The target was a pyridoxamine 5'-phosphate oxidase family protein from Micromonospora.

Target sequence: MQLSRARSIIAKSRGCVLATWRPDGSLQLNPVVPVLGDDGSVLVATRAGAYKIKNILANPRVSLCVYPPTPDDTDWAQIDGSATVDRSASATAQIVFYYERANSKKLMPATVRDLCDRGELALIRVRLESAVPE

Starting minibinder: DDDDDEEDSPEVRKFLEKFVERILKKQGFPPSRIDKILKIFRNSGMPIKSFFKYISKVLKKHKNH

In silico complex, binder last:
Amino acid sequence: MQLSRARSIIAKSRGCVLATWRPDGSLQLNPVVPVLGDDGSVLVATRAGAYKIKNILANPRVSLCVYPPTPDDTDWAQIDGSATVDRSASATAQIVFYYERANSKKLMPATVRDLCDRGELALIRVRLESAVPE
Amino acid sequence: DDDDDEEDSPEVRKFLEKFVERILKKQGFPPSRIDKILKIFRNSGMPIKSFFKYISKVLKKHKNH
């Protein structure tokens, strides 16, 4: 699958499963709401103390399972990539961008900025490397 | 975690099975063992979160084996 098609599937999705690796090599699977960033990366905002954050800091390899929004849509993607975590003040604008677009989450920009100022949110940015089915 | 509300439908479950199958193949699980693991999910009707916990335990045992 071309990454451009994988991005179009992400753009129409309402949710996905994020796979991260614990330090002992076991898998953590988390349902997350993906938002396509302007640079073609996938954004996920979450609590700064979440285990998925700790896992990515130790091992940046991640996978996403993006499933279709309705039963009559068969477009799905499994994506492998690398993730970074940004907990700095510079992430605040992108976290506001995330919450403006995350359909199942509704946080006002002022609330998001306050949480960021308190160090409570972090941004996961996934660079997409490959996608299946081929 | 910070998003506990996810769709749980036959379609979502089907795509989750494909996702887990690919992960288990990459970890060196033989097809017969993968089939048994997916059958447990399919036949039990367990919540998706419970299946995530089960897969994590299976992968941990596999690494320690």

All structures, and all verdicts on whether a change strengthened, weakened or maintained binding, came from computation rather than measurement.

## Mutant 1: F15→N and Q27→I

These two replacements in the binder's first helix were expected to reduce affinity relative to the starting design, which remained the reference. F15 had rested against target Y67 and P68, whereas Q27 had no consistent partner. The mutant could not be placed reliably on the target. Exchanging a large nonpolar ring for a small amide was the likelier cause, although the replacements were not separated.

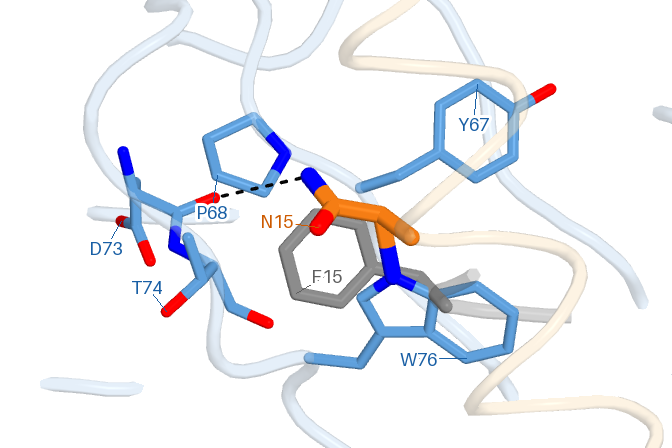
F15→N near target Y67, P68 and W76, with the old side chain gray, the new one orange and target residues blue. These views use one predicted model apiece and draw its polar contacts as dashes; the text goes by what most predictions agree on, which may be fewer bonds.

## Mutant 2: F52→Y and K60→Y

Placing two tyrosines in the third helix was computed to be unfavorable. Binder F52 had occupied a nonpolar patch of target V17, L29 and P31, and K60 had formed a salt bridge with target D24. No dependable binding arrangement emerged for the mutant. A hydroxyl on a greasy surface, the loss of a charge pair, or both might have been responsible.

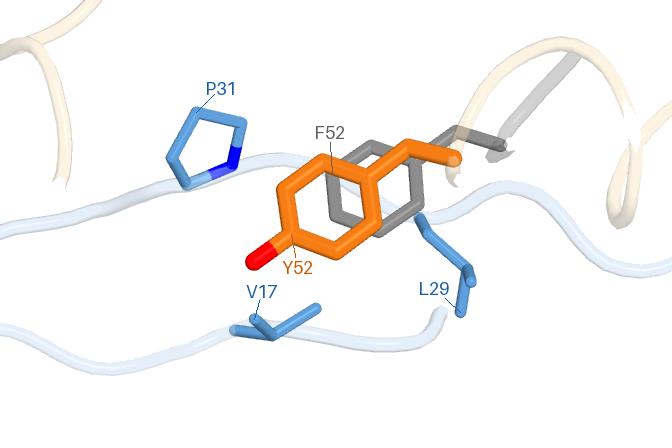
F52→Y beside target V17, L29 and P31.

## Mutant 3: D3→Y

This replacement in the binder's N-terminal loop was expected to enhance affinity. The aspartate had only grazed target P31, V32 and K105. The tyrosine lay against target L115 and L121, and its backbone hydrogen-bonded to target Y99. Nearby, binder D4 gained a hydrogen bond to target T46 and a salt bridge to K52, so the benefit may have involved the whole loop. This mutant became the reference.

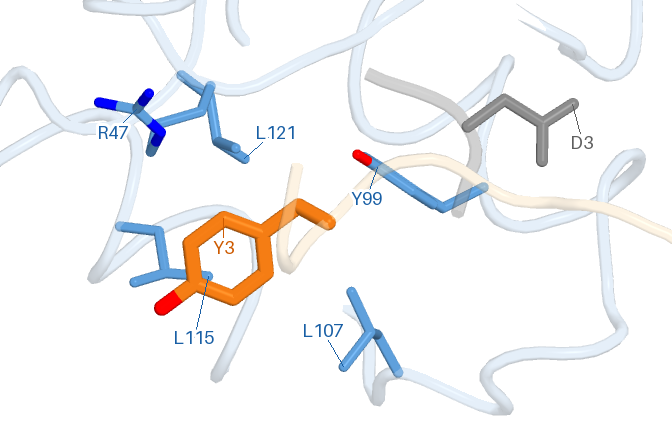
D3→Y with target Y99, L115 and L121, the old binder overlaid on the new pose.

## Mutant 4: S56→A

Removing this hydroxyl from the third helix brought a large predicted loss. Binder S56 had touched target Q28 and hydrogen-bonded through its side chain to the backbone of L29 and through its own backbone to target R22. With alanine, the binder's position became uncertain. The serine probably anchored the helix to the target strand in a way that a methyl group could not.

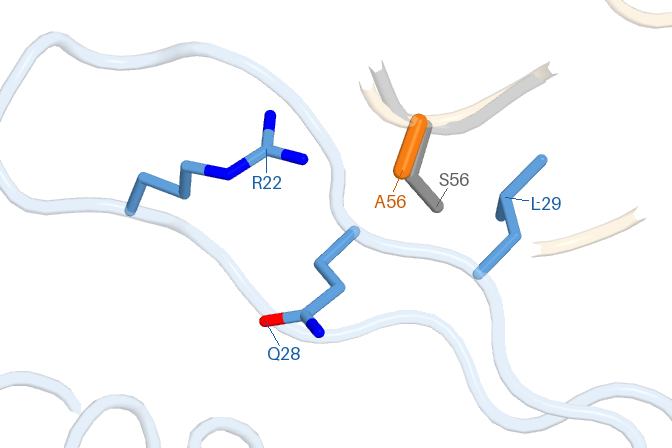
S56→A near target R22, Q28 and L29, the mutant overlaid on the earlier pose.

## Mutant 5: V12→A

Shortening this side chain in the first helix was expected to hurt. Valine had pressed against the ring of target Y67, which alanine scarcely reached. The lost nonpolar contact offered a simple explanation, and V12 was kept.

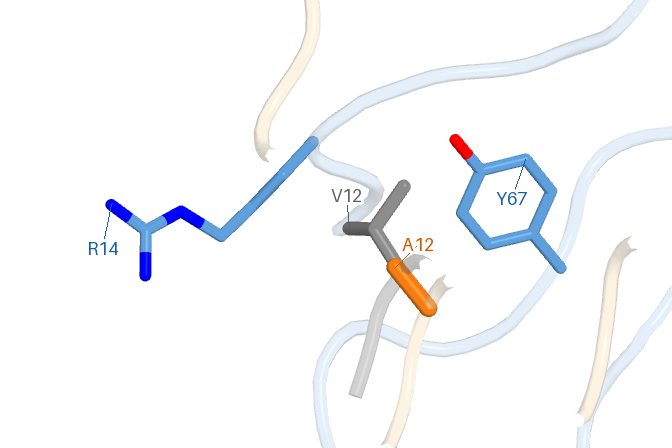
V12→A beside target Y67 and R14.

## Mutant 6: F15→Y

Adding a hydroxyl to this first-helix ring gave a large predicted gain. Tyrosine retained the contacts with target Y67 and P68 and also reached W76. The binder shifted, bringing its L16 onto target V17 and its F19 onto A19 and S63, while its D1 lost target R47 and its Y3 lost the bond to Y99. No hydrogen bond appeared for the new hydroxyl, so better seating of the helix was the more plausible explanation. The mutant became the reference.

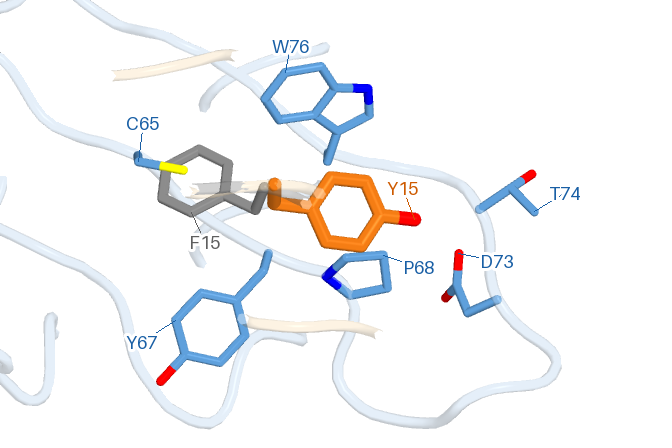
F15→Y among target Y67, P68 and W76, the old binder overlaid on the new pose.

## Mutant 7: Y15→N

Asparagine at the same position was expected to reduce affinity sharply. It touched target Y67 and hydrogen-bonded to the backbone of P68, but did not reach W76. The binder moved: its K14 and K18 found target P71, while L16, K18 and F19 lost target V17, W76 and A19, respectively. A new hydrogen bond apparently could not substitute for nonpolar bulk.

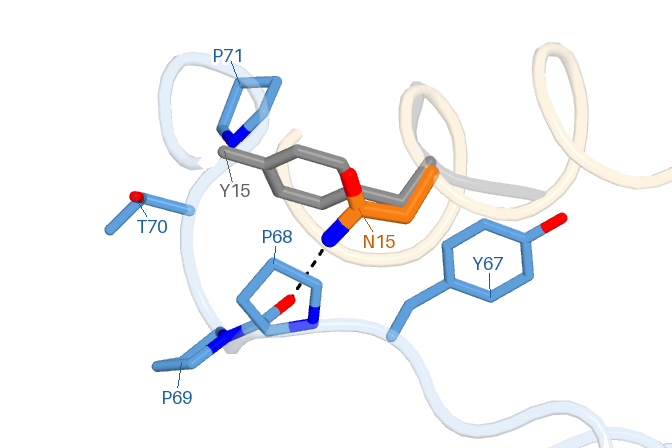
Y15→N near target Y67, P68 and P71, the old binder overlaid on the new pose.

## Mutant 8: E11→L and L16→V

Together, these first-helix replacements were computed to be favorable. Binder E11 had touched only target P71, whereas leucine spread across P68, T70 and P71, a proline-rich loop suited to a nonpolar partner. V16 made only marginal contact with target V17, against which L16 had packed. The contacts pointed to L11, but neither replacement was tested alone. Both entered the reference.

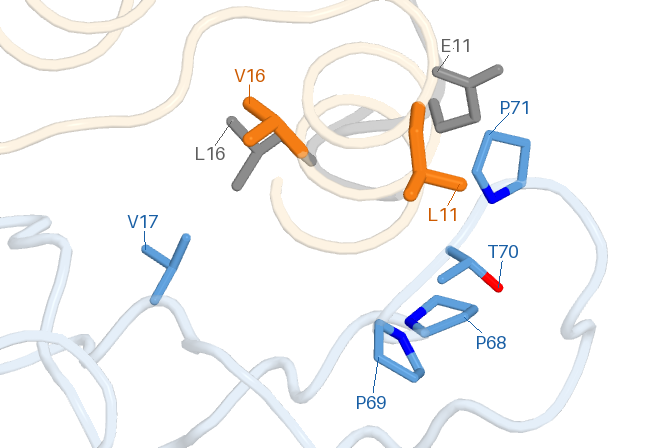
E11→L and L16→V with target P68, T70, P71 and V17.

## Mutant 9: K60→R

This exchange in the third helix was expected to leave affinity essentially unchanged. Arginine preserved the salt bridge with target D24, but lost the lysine's contact with S26 and approached the like charge of target R22. Either positive side chain seemed adequate, and the reference kept lysine.

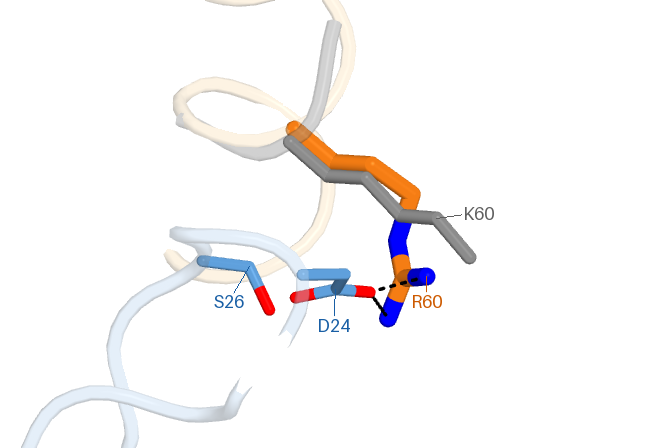
K60→R beside target D24 and S26.

## Mutant 10: Y15→F and F19→L

This pair in the first helix produced a large predicted loss. Binder F19 had covered target V17, A19, L29, S63, L64, C65 and Q78, of which leucine retained only V17 and C65. F15 still touched target Y67, P68 and W76 and added V66, but the binder shifted, separating its K18 from target W76 and its R22 from Q78 and D80. Leucine probably underfilled the site. However, mutant 6 had already favored tyrosine over phenylalanine at 15, so both replacements may have contributed.

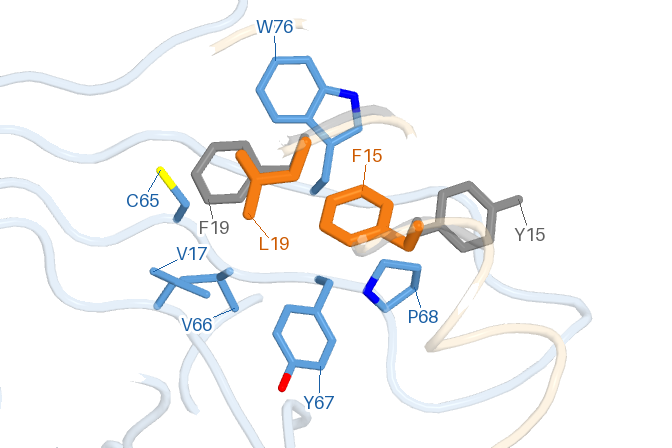
F19→L and Y15→F with target V17, C65, Y67, P68 and W76, the old binder overlaid on the new pose.

## Mutant 11: Y3→D and L59→F

Restoring the loop aspartate while enlarging a third-helix residue was expected to help. By this stage binder Y3 touched only target V33, so its earlier advantage may have lapsed. D3 had no stable partner, though neighboring D4 gained target V32. F59 kept the leucine's contacts with target W21 and L27 and added S26, as might be expected of a broader ring. The individual contributions were unresolved, and both replacements were carried forward.

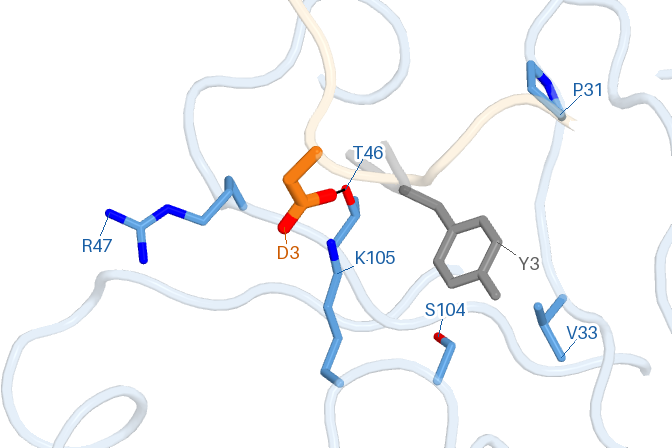
Y3→D near target V33, R47 and K105.

## Mutant 12: D4→E and S9→T

These conservative replacements near the binder's N-terminus were computed to be neutral. D4 had touched target V32 and paired with K52. E4 gave up that salt bridge, but lay along target P31, V32 and V33, with a main-chain hydrogen bond to P31 and another hydrogen bond to S104. The trade appeared even, and neither residue at binder position 9 engaged the target consistently. The reference stood.

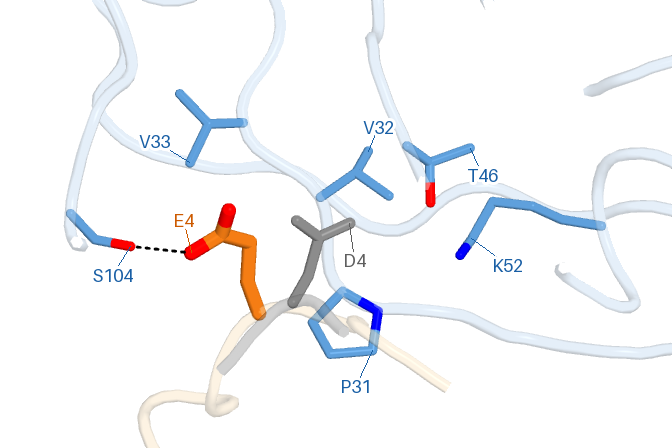
D4→E among target P31, V32, V33, K52 and S104.

## Mutant 13: E6→I and E17→M

Replacing these glutamates, in the N-terminal loop and first helix respectively, yielded a predicted gain. I6 kept the contact with target P31 and added Y67, placing a branched hydrocarbon between two rings. Position 17 had no lasting target contact before or after. Binder D1 gained target A50 and the backbone of Y51, while D2 exchanged its salt bridge with K52 for a hydrogen bond to the R47 backbone. Isoleucine was the more evident contributor, though not tested alone, and both replacements joined the reference.

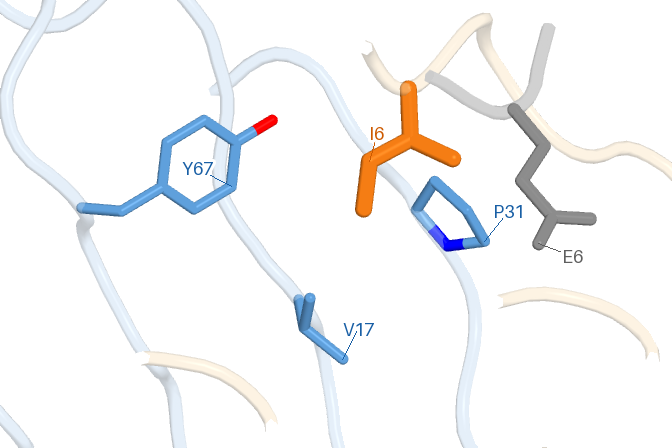
E6→I near target V17, P31 and Y67.

## Mutant 14: E7→P and L11→Y

This combination of loop and first-helix replacements brought no appreciable predicted change and was not kept. Binder P7 touched target Y67, where glutamate had lacked a regular partner. Y11 extended the leucine's contact with target P71 to P68 and T70 and hydrogen-bonded to the backbones of P68 and P69. Losses elsewhere may have offset these additions: binder D1 released target Q28 and Y51, and D4 no longer lay against K105.

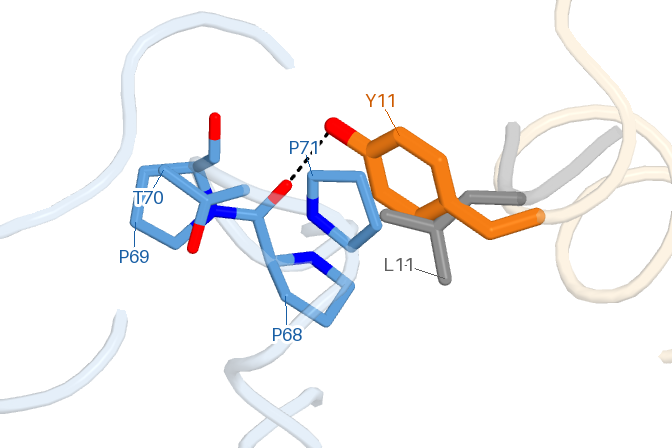
L11→Y along target P68, P69, T70 and P71.

## Mutant 15: E7→P and Y15→L

The same loop proline, paired with leucine in the first helix, was expected to preserve affinity. P7 again met target Y67. Binder L15 lost target P68 but kept Y67 and W76, and its backbone hydrogen-bonded to Q78. Binder L11 moved from target P71 onto P68, perhaps compensating. At least alongside P7, position 15 seemed to need nonpolar bulk more than an aromatic ring. The reference was unchanged.

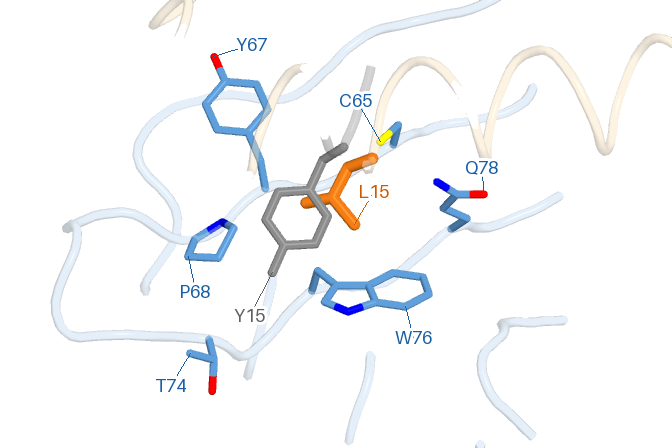
Y15→L with target Y67, P68, W76 and Q78.

## Mutant 16: D4→E and K18→M

These replacements, in the N-terminal loop and first helix, were computed to be neither favorable nor unfavorable. E4 stayed along target P31, V32 and V33, but traded the aspartate's salt bridge with K105 and hydrogen bond to the V33 backbone for a bond to S104. Binder M18 lay against target W76 as lysine had, suggesting that the chain mattered more than its charge. Neither was adopted.

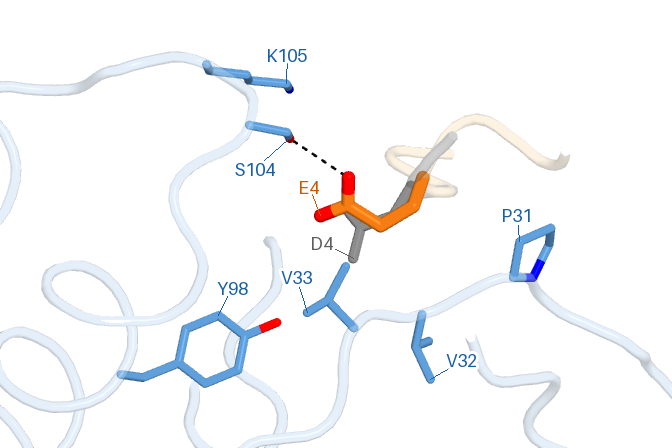
D4→E near target P31, V33, S104 and K105.

## Mutant 17: D4→E

On its own, this loop replacement was also expected to make little difference. Glutamate again bonded to target S104 in place of K105 and the V33 backbone, while the main-chain hydrogen bond to P31 persisted. Binder D2 gained packing with target T46 but lost a backbone hydrogen bond to K52. The loop apparently accommodated either acid, and D4 stayed.

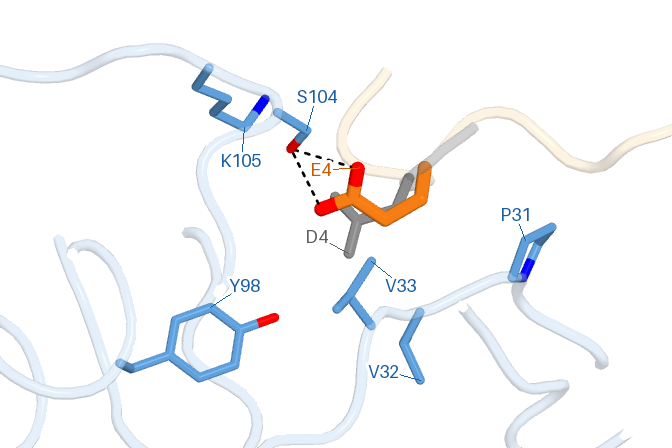
D4→E alone, with target P31, V32, V33, S104 and K105.

## Mutant 18: L11→Y and I23→L

Neither a gain nor a loss was predicted for this first-helix pair. Binder Y11 again covered target P68, T70 and P71 and bonded to the backbones of P68 and P69. Binder I23 had nestled against target W21 and L27, whereas leucine only brushed A19, L27, L29 and S63. The effects may have cancelled, or both may have been small. The reference was retained.

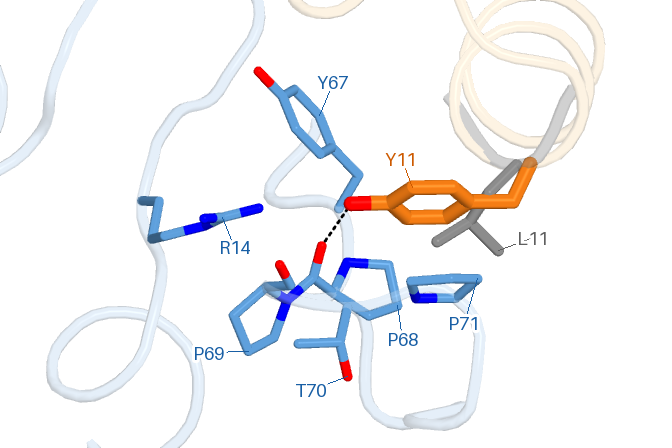
L11→Y beside target P68, P69, T70 and P71.

## The resulting design

The best design was mutant 13, which differed from the start by E6→I, E11→L, F15→Y, L16→V, E17→M and L59→F. Its interface was modelled with confidence, and its predicted affinity was much higher than that of the starting design.

Final sequence: DDDDDIEDSPLVRKYVMKFVERILKKQGFPPSRIDKILKIFRNSGMPIKSFFKYISKVFKKHKNH

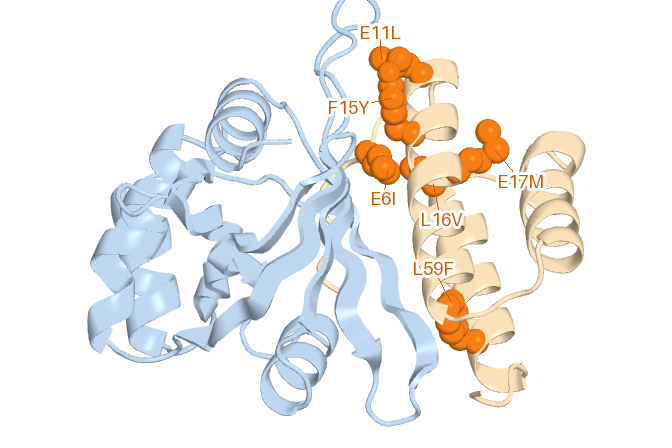
The final complex, with the target pale blue, the binder pale orange and side chains that differ from the start as orange spheres.

The predictions favored a broad nonpolar interface with polar anchors. In the binder's first helix, this meant valine rather than alanine at 12 against target Y67, a bulky residue such as tyrosine at 15 against Y67, P68 and W76, and phenylalanine at 19 over the strands bearing V17 and C65. The third helix supplied F52 against target V17, L29 and P31, a serine hydroxyl at 56 for the target backbone, and lysine or arginine at 60. Nonpolar I6, L11 and F59 were each favored as part of a pair.

The acidic N-terminus of the binder complemented target R47, K52 and K105, with either acid tolerated at position 4, while binder R22 and K26 paired with target D80. The predictions argued most strongly against asparagine at 15, alanine at 56, and F19→L combined with Y15→F. They also disfavored tyrosines at 52 and 60 together. Added hydrogen bonds did not guarantee a predicted gain, least of all when they came at the expense of nonpolar packing.